Design review of a minibinder against a bacterial peroxiredoxin

The starting design was a 63-residue, three-helix minibinder that lay with its third helix against a bacterial thioredoxin-dependent peroxiredoxin. All structures and binding effects here were computed, not measured, and may be mistaken.

Target sequence: MPAKGGSASGGKPKIGQKAPAINLPDQDGKNHKLSDYKGKNVLIYFYPKDDTPGCTKQACDIRDNLPKFKKLNAVVFGISKDSVDKHKKFADKYKLPFTLLSDEDLKVLKSYGVWVKKNMMGREYMGIVRTSFLINKDSKIVKIYNNVKPPLHADQVLSDLNIVL

Starting binder: LNVYEVERGLRVIFKLLDKGEPDKARERYIELVKEADVDNWEFAELLDDFMQAYDEYLEKRKQ

In silico complex, binder last:
């Protein structure tokens, strides 16, 4: 058997780990530190780009389910590399009442391991993999949702909140 | 549109980028979004990912 010296990429957080730090501005320019949300469950969802078809449907699905998240003591952050101003326009256009965080320097995207080389029809580019992290009241990662397909995502997370937390 | 038609549309759009015509590519992309059933998540996902490649193209032009 070949040696097991090859490691999986160390750039992606693992279940049970303390969630990597976040300190990012929202669509109104207000900074949010993940550490300020101890005592609450946190859904972090990383998405490619404001006001694109799939990202819009994902955001609207979260919007339409936000009361259920609040009832389960959960806060939702959507994170992309779009600017504060783009987030504001996106939130205004679709009446998004939850927090969108701007990671223009890519630090949080990289620390969560979601900024990766992608390929479309033979063309390579750097981009965000649609990924979500469920973080418990002690800032620990309890669930990771890889390659999210938005139609059922909010329902899946809400189900997990009722069962595992 | 079916998945082959959406993919063919994106290939045409990428060829416009290869020719250095990003404004035409964006116009064609907008029309493709209108024609595609974006409730189909396969199409929505492809269309979102194209915009990431498009943004990288634009960023490279600035450099």
């Amino acid at each position: 058997m070949p040696a097991k010296g090859g490691s999986a990429s160390g750039g992606k957080p693992k279940i049970g780990q303390k969630a990597p730090a976040i300190n990012l501005p929202d669509q109104d320019g207000k900074n949010h530190k993940l550490s300020d949300y101890k005592g609450k469950n946190v859904l972090i969802y990383f998405y490619p780009k404001d006001d694109t078809p799939g990202c819009t449907k994902q955001a609207c699905d979260i919007r339409d389910n936000l009361p259920k998240f609040k009832k389960l003591n959960a806060v939702v952050f959507g994170i992309s590399k779009d600017s504060v101003d783009k987030h504001k326009k996106f939130a205004d256009k679709y009446k998004l009442p939850f927090t969108l965080l701007s990671d223009e320097d890519l630090k949080v995207l990289k620390s969560y391991g979601v900024w990766v080389k992608k390929n479309m029809m033979g063309r390579e580019y750097m981009g965000i993999v649609r990924t979500s992290f469920l973080i418990n009241k002690d800032s620990k990662i309890v669930k990771i949702y890889n390659n999210v397909k938005p139609p059922l995502h909010a329902d899946q997370v809400l189900s997990d909140l009722n069962i595992v937390l | 549109l079916n998945v082959y038609e959406v993919e063919r549309g994106l290939r045409v759009i990428f060829k416009l980028l290869d020719k250095g015509e990003p404004d035409k590519a964006r116009e064609r992309y907008i029309e493709l979004v209108k024609e595609a059933d974006v409730d189909n998540w396969e199409f929505a996902e492809l269309l979102d990912d194209f915009m990431q490649a498009y943004d990288e193209y634009l960023e490279k032009r600035k450099q």

On the third helix, binder D48 reached target T52, G54, C55 and R130, while other acidic residues paired with target lysines. The binder's first helix covered target M120, M121 and R123, and its second helix and the following loop rested on target P53. This design was the first template, meaning the best design so far, from which each mutant was made.

The first mutant was D39K/F50Y/A53K/E56D. Binder D39 had paired with target K57, F50 had touched target M120, and A53 and E56 had met target Y125. The combination was predicted to impair binding severely. The salt bridge disappeared, as did a hydrogen bond from position 56 to the target M126 backbone. Placing lysines beside target K57 and R123 was probably unfavorable.

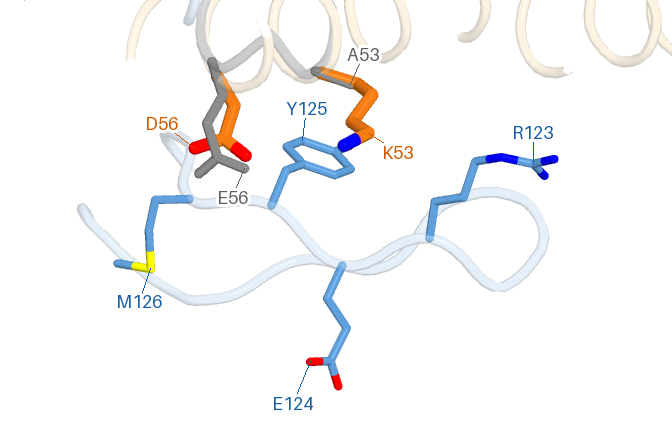
E56D and A53K near target R123, Y125 and M126, with old side chains gray, new ones orange and target residues blue. Each close-up shows one of several predicted models, with close polar atoms joined by dashes; only those that persist from model to model count as bonds in the text.

In D18Y/D39E/D49M/Q52F, the replaced aspartates had paired with target R123, K57 and K118, respectively, and binder Q52 had hydrogen-bonded to the target I128 backbone. Incorporating these replacements sharply reduced predicted affinity. The binder could not be placed reliably, so the loss of polar partners was only a plausible cause.

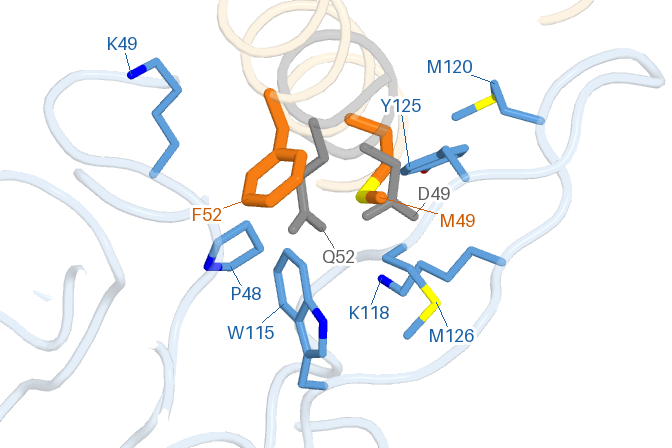
Q52F and D49M near target P48, K118, M120 and Y125.

K15Y/Q52M changed binder K15, which had no lasting target contact, and Q52, which lay against target P48, Y125 and G127. This mutant was predicted to bind more loosely. The methionine kept those neighbors and also touched target W115 and I128, but lost the backbone hydrogen bond, suggesting that extra packing could not substitute for it.

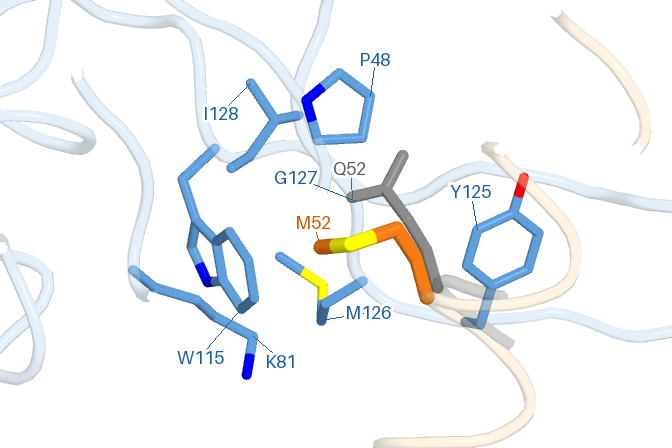
Q52M among target P48, W115, Y125, G127 and I128.

D39R/D48E/D49F/A53R altered the binder's partners for target K57, R130, K118 and Y125, in that order. Computed affinity fell far below the template's, and no dependable bound arrangement emerged. Removing two acids and adding two arginines probably suited this positively charged surface poorly.

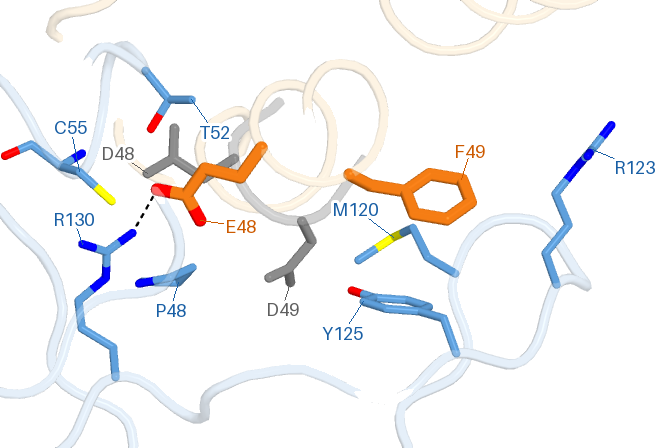
D48E and D49F near target T52, C55, M120 and R130.

Next came W41Q/A44S/D48Y/D55W. Binder W41 had rested on target G54, P150 and P151, A44 on target P53, and the two aspartates had paired with target R130 and K49. With these replacements, the modelled hold loosened greatly. The binder's placement became uncertain, perhaps because bulky rings had displaced two salt bridges.

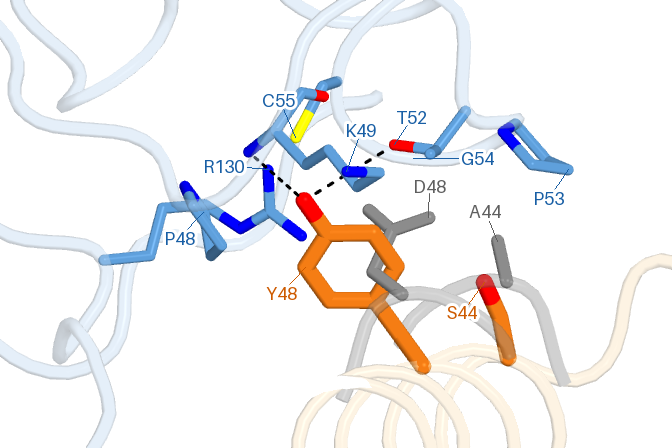
D48Y and A44S near target T52, P53, G54 and R130.

In R11M/L46V/D48N/Q52H, binder R11 had touched target M121, L46 had grazed target M120, and D48 and Q52 had both bonded to the target backbone. The set was predicted to impair binding heavily, and gave no trustworthy complex. Asparagine keeps aspartate's size without its charge, which may have mattered beside target R130, though its effect was not isolated.

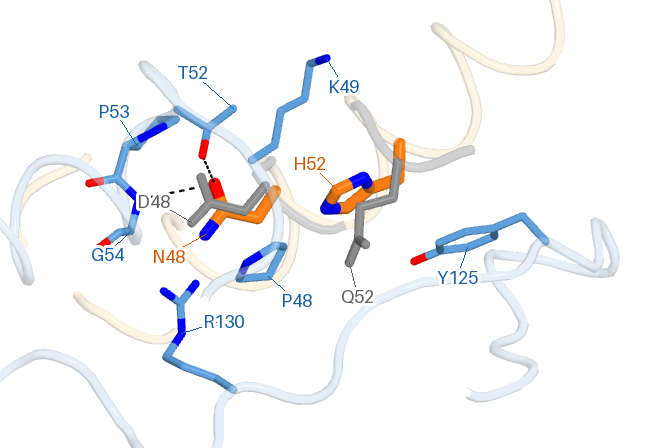
D48N and Q52H near target P48, T52, Y125 and R130.

F14L/V38T/A53V/E56D followed. Binder F14 had lain against target M120, M121 and R123, V38 against target P53, and A53 and E56 against target Y125. Incorporating them boosted predicted affinity, and this mutant became the template. The earlier contacts survived, binder V53 also reached target M120, and binder L14 gained a backbone hydrogen bond with target R123. A snugger hydrophobic fit around target M120 was a possible reason, but no single replacement could be credited.

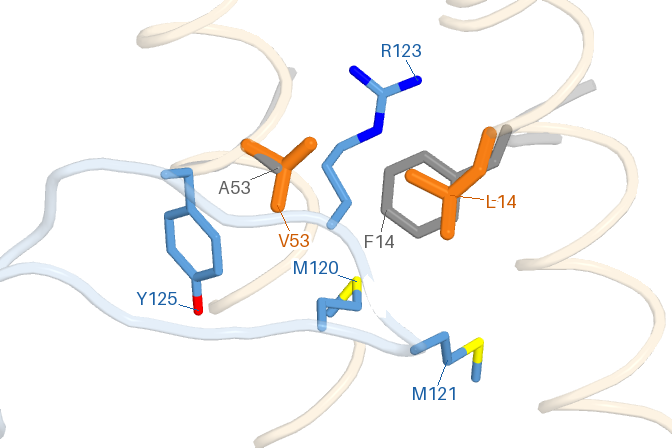
F14L and A53V beside target M120, M121, R123 and Y125.

L17Q/D39E/L47Y/V53M was made on that template. Binder L17 had brushed target R123, D39 had paired with target K57, L47 had touched target P53, and V53 had met target M120 and Y125. The mutant was expected to bind much more loosely. The salt bridge persisted and binder M53 reached target R123, but binder L14 lost its M120 contact and its hydrogen bond. The larger side chains may have crowded the interface.

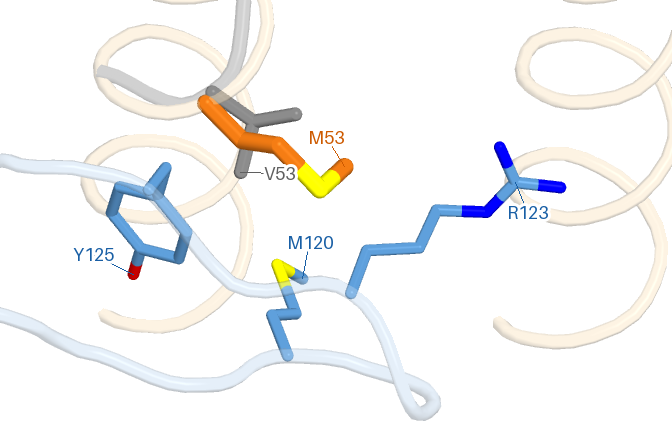
V53M beside target M120, R123 and Y125.

I13L/K15R changed two first-helix residues that made no consistent contact with the target. Predicted affinity increased, and both replacements were carried forward in a new template. Neither new side chain engaged the target steadily. Binder L17 now settled against target R123, while binder L14 lost its hydrogen bond there. A small helix adjustment was possible, but the contacts did not explain the gain.

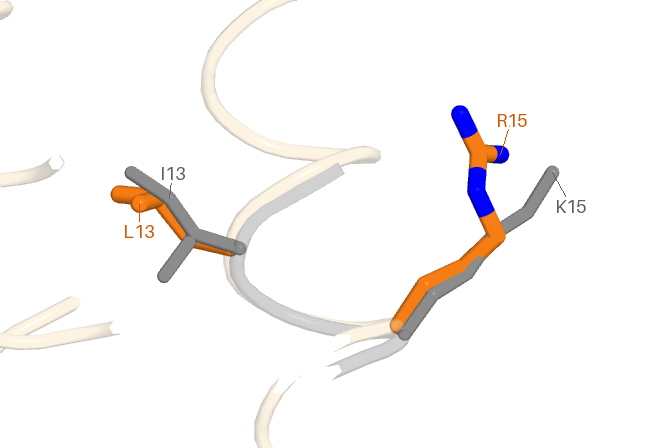
I13L and K15R on the binder, with no target residue close enough to draw.

In D48H/Y57Q, binder D48 had bonded to target T52, R130 and the G54 and C55 backbone, whereas Y57 had only skimmed target R123. With this pair, the predicted hold loosened greatly. The histidine hydrogen-bonded to target R130 but lost the salt bridge and the other bonds, and binder A44 and L47 left target P53. The ring apparently could not reproduce the carboxylate's network.

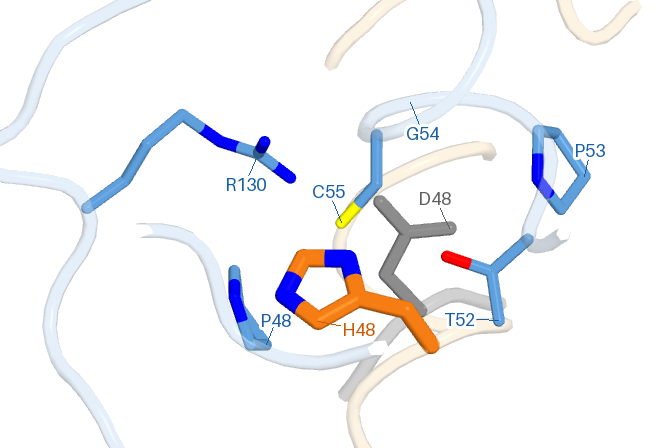
D48H among target P48, T52, G54, C55 and R130.

Y29F/F50L replaced binder Y29, in slight contact with target T52 and P53, and F50, which lay on target M120. These modest changes deserved a look, because they were predicted to impair binding severely. Binder L50 still touched target M120, while F29 had no stable contact. Poorer packing or the missing hydroxyl might have contributed, but the contacts left the size of the loss unexplained.

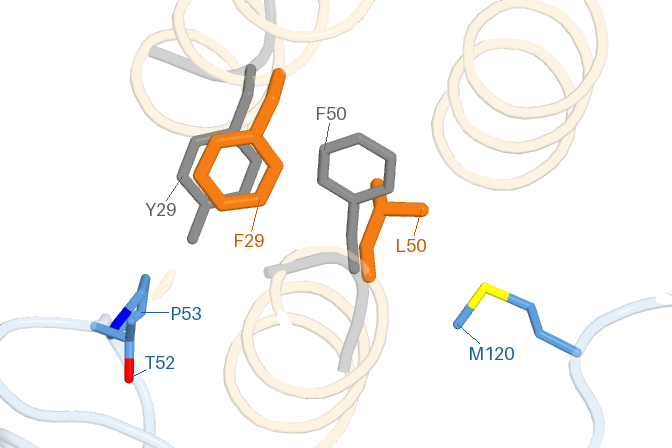
F50L and Y29F near target T52, P53 and M120.

In T38L/Q52E/D55E/D56E, binder T38 had met target P53 and K57, Q52 and D56 had bonded to the target backbone, and D55 had paired with target K49 and K81. Incorporating the four reduced computed affinity. Most contacts remained, binder E52 gained a salt bridge to target K118, and binder E59 took over target K81, although binder L17 left target R123. An additional charge pair was evidently no guarantee of improvement.

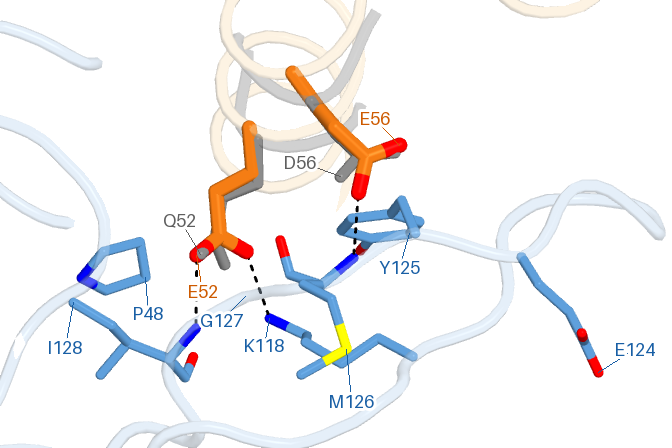
Q52E and D56E near target K118, Y125, M126 and I128.

L10F/M51F replaced binder L10, which touched target M121, and binder M51, which touched target K49 and T52. The mutant was modelled as binding far more loosely. Both rings kept the same partners, so the cause was unclear, though rigid aromatics may have fitted less well than the aliphatic chains.

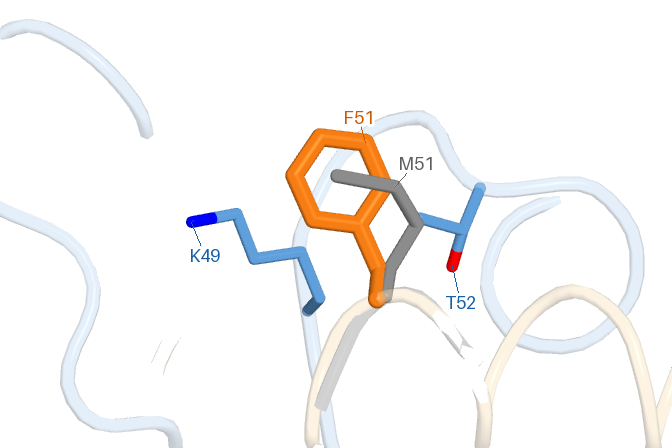
M51F beside target K49 and T52.

Of the binder residues changed in V3A/E7K/K19E/R28Q, only E7 had regularly touched the target, at M121. Predicted affinity roughly matched that of the template, which was retained. Binder K7 kept the contact and the others stayed clear, suggesting that these peripheral positions tolerated changes in charge.

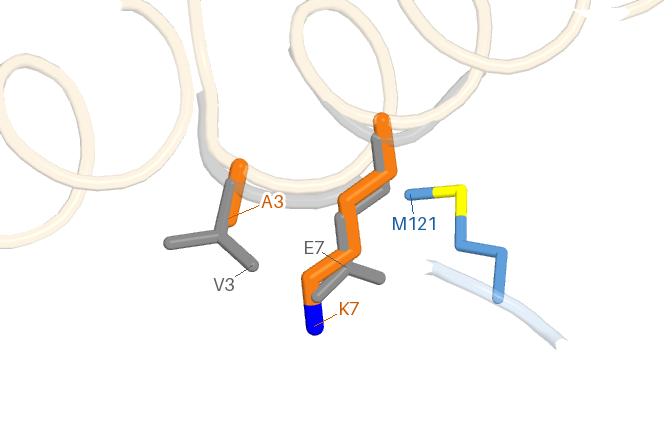
E7K and V3A with target M121.

Y29H/D48E revisited binder Y29, at the edge of target T52 and P53, and D48, the partner of target R130. With these replacements, the computed hold loosened. The glutamate preserved the hydrogen bonds and salt bridge, but binder V33 and L47 came off target P53, and binder D55 lost its packing against target K49. The longer acid may have pushed the surfaces apart, although binder H29 also lost its light contact.

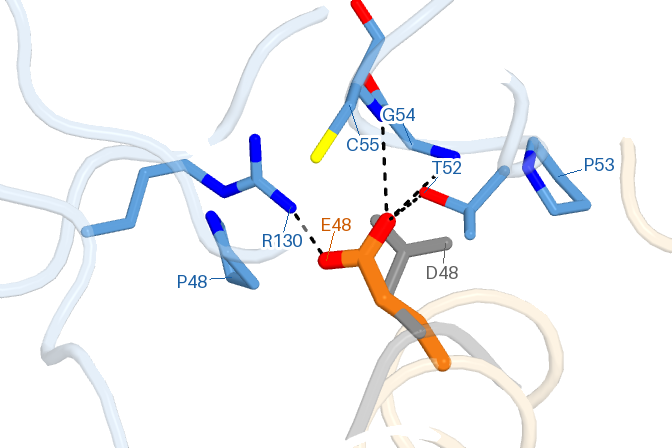
D48E among target T52, P53, G54, C55 and R130.

In D55R/D56F, binder D55 had paired with target K49 and K81, and D56 had touched target Y125 and bonded to the M126 backbone. The pair was predicted to leave binding about the same, and the template stayed. Binder R55 sat near the like-charged target K81, but binder E59 paired with that lysine and F56 lay on target Y125 and M126, possibly offsetting the lost bonds.

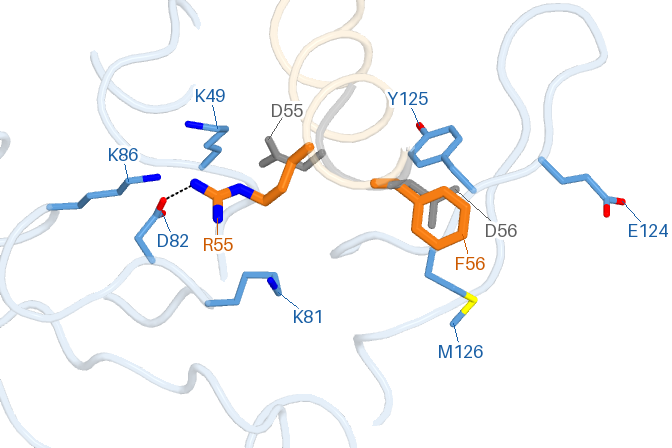
D55R and D56F near target K49, K81, Y125 and M126.

The best design overall carried I13L/F14L/K15R/V38T/A53V/E56D. It was predicted to bind better than the start, with a confidently modelled interface.

Final binder: LNVYEVERGLRVLLRLLDKGEPDKARERYIELVKEADTDNWEFAELLDDFMQVYDDYLEKRKQ

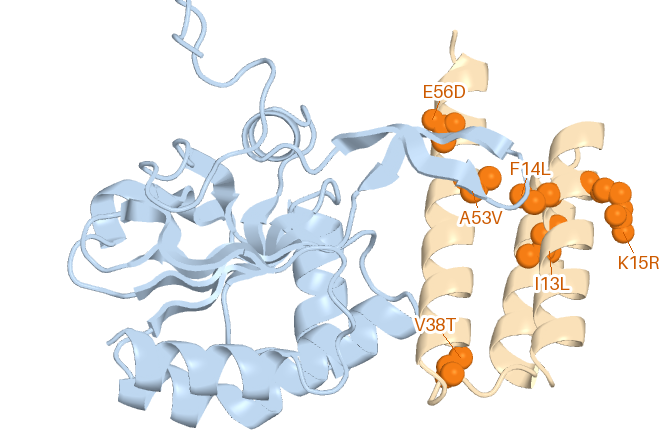
The final complex, with the target pale blue, the binder pale orange and side chains that differ from the start as orange spheres.

The predictions favored a short acid at binder position 48, bonding to target T52, R130 and the G54 and C55 backbone, and glutamine at 52, reaching the target I128 backbone. Every mutant that changed either fared worse, though always alongside other replacements. Around them, the best design kept binder D18, D39, E45 and D49 opposite target R123, K57, K149 and K118, and binder W41 on target P150 and P151.

They also favored closely fitted nonpolar side chains: binder L10, L14, F50 and V53 around target M120 and M121, binder A44 and L47 on target P53, and binder M51 on target T52. Binder L13 and R15 helped as a pair, apparently indirectly, while positions 7, 55 and 56 tolerated some change. The changes to avoid, judging from combined replacements, were positive charge at binder 39 or 53, extra bulk at 10, 47, 51 or 53, and trimming Y29 and F50 together.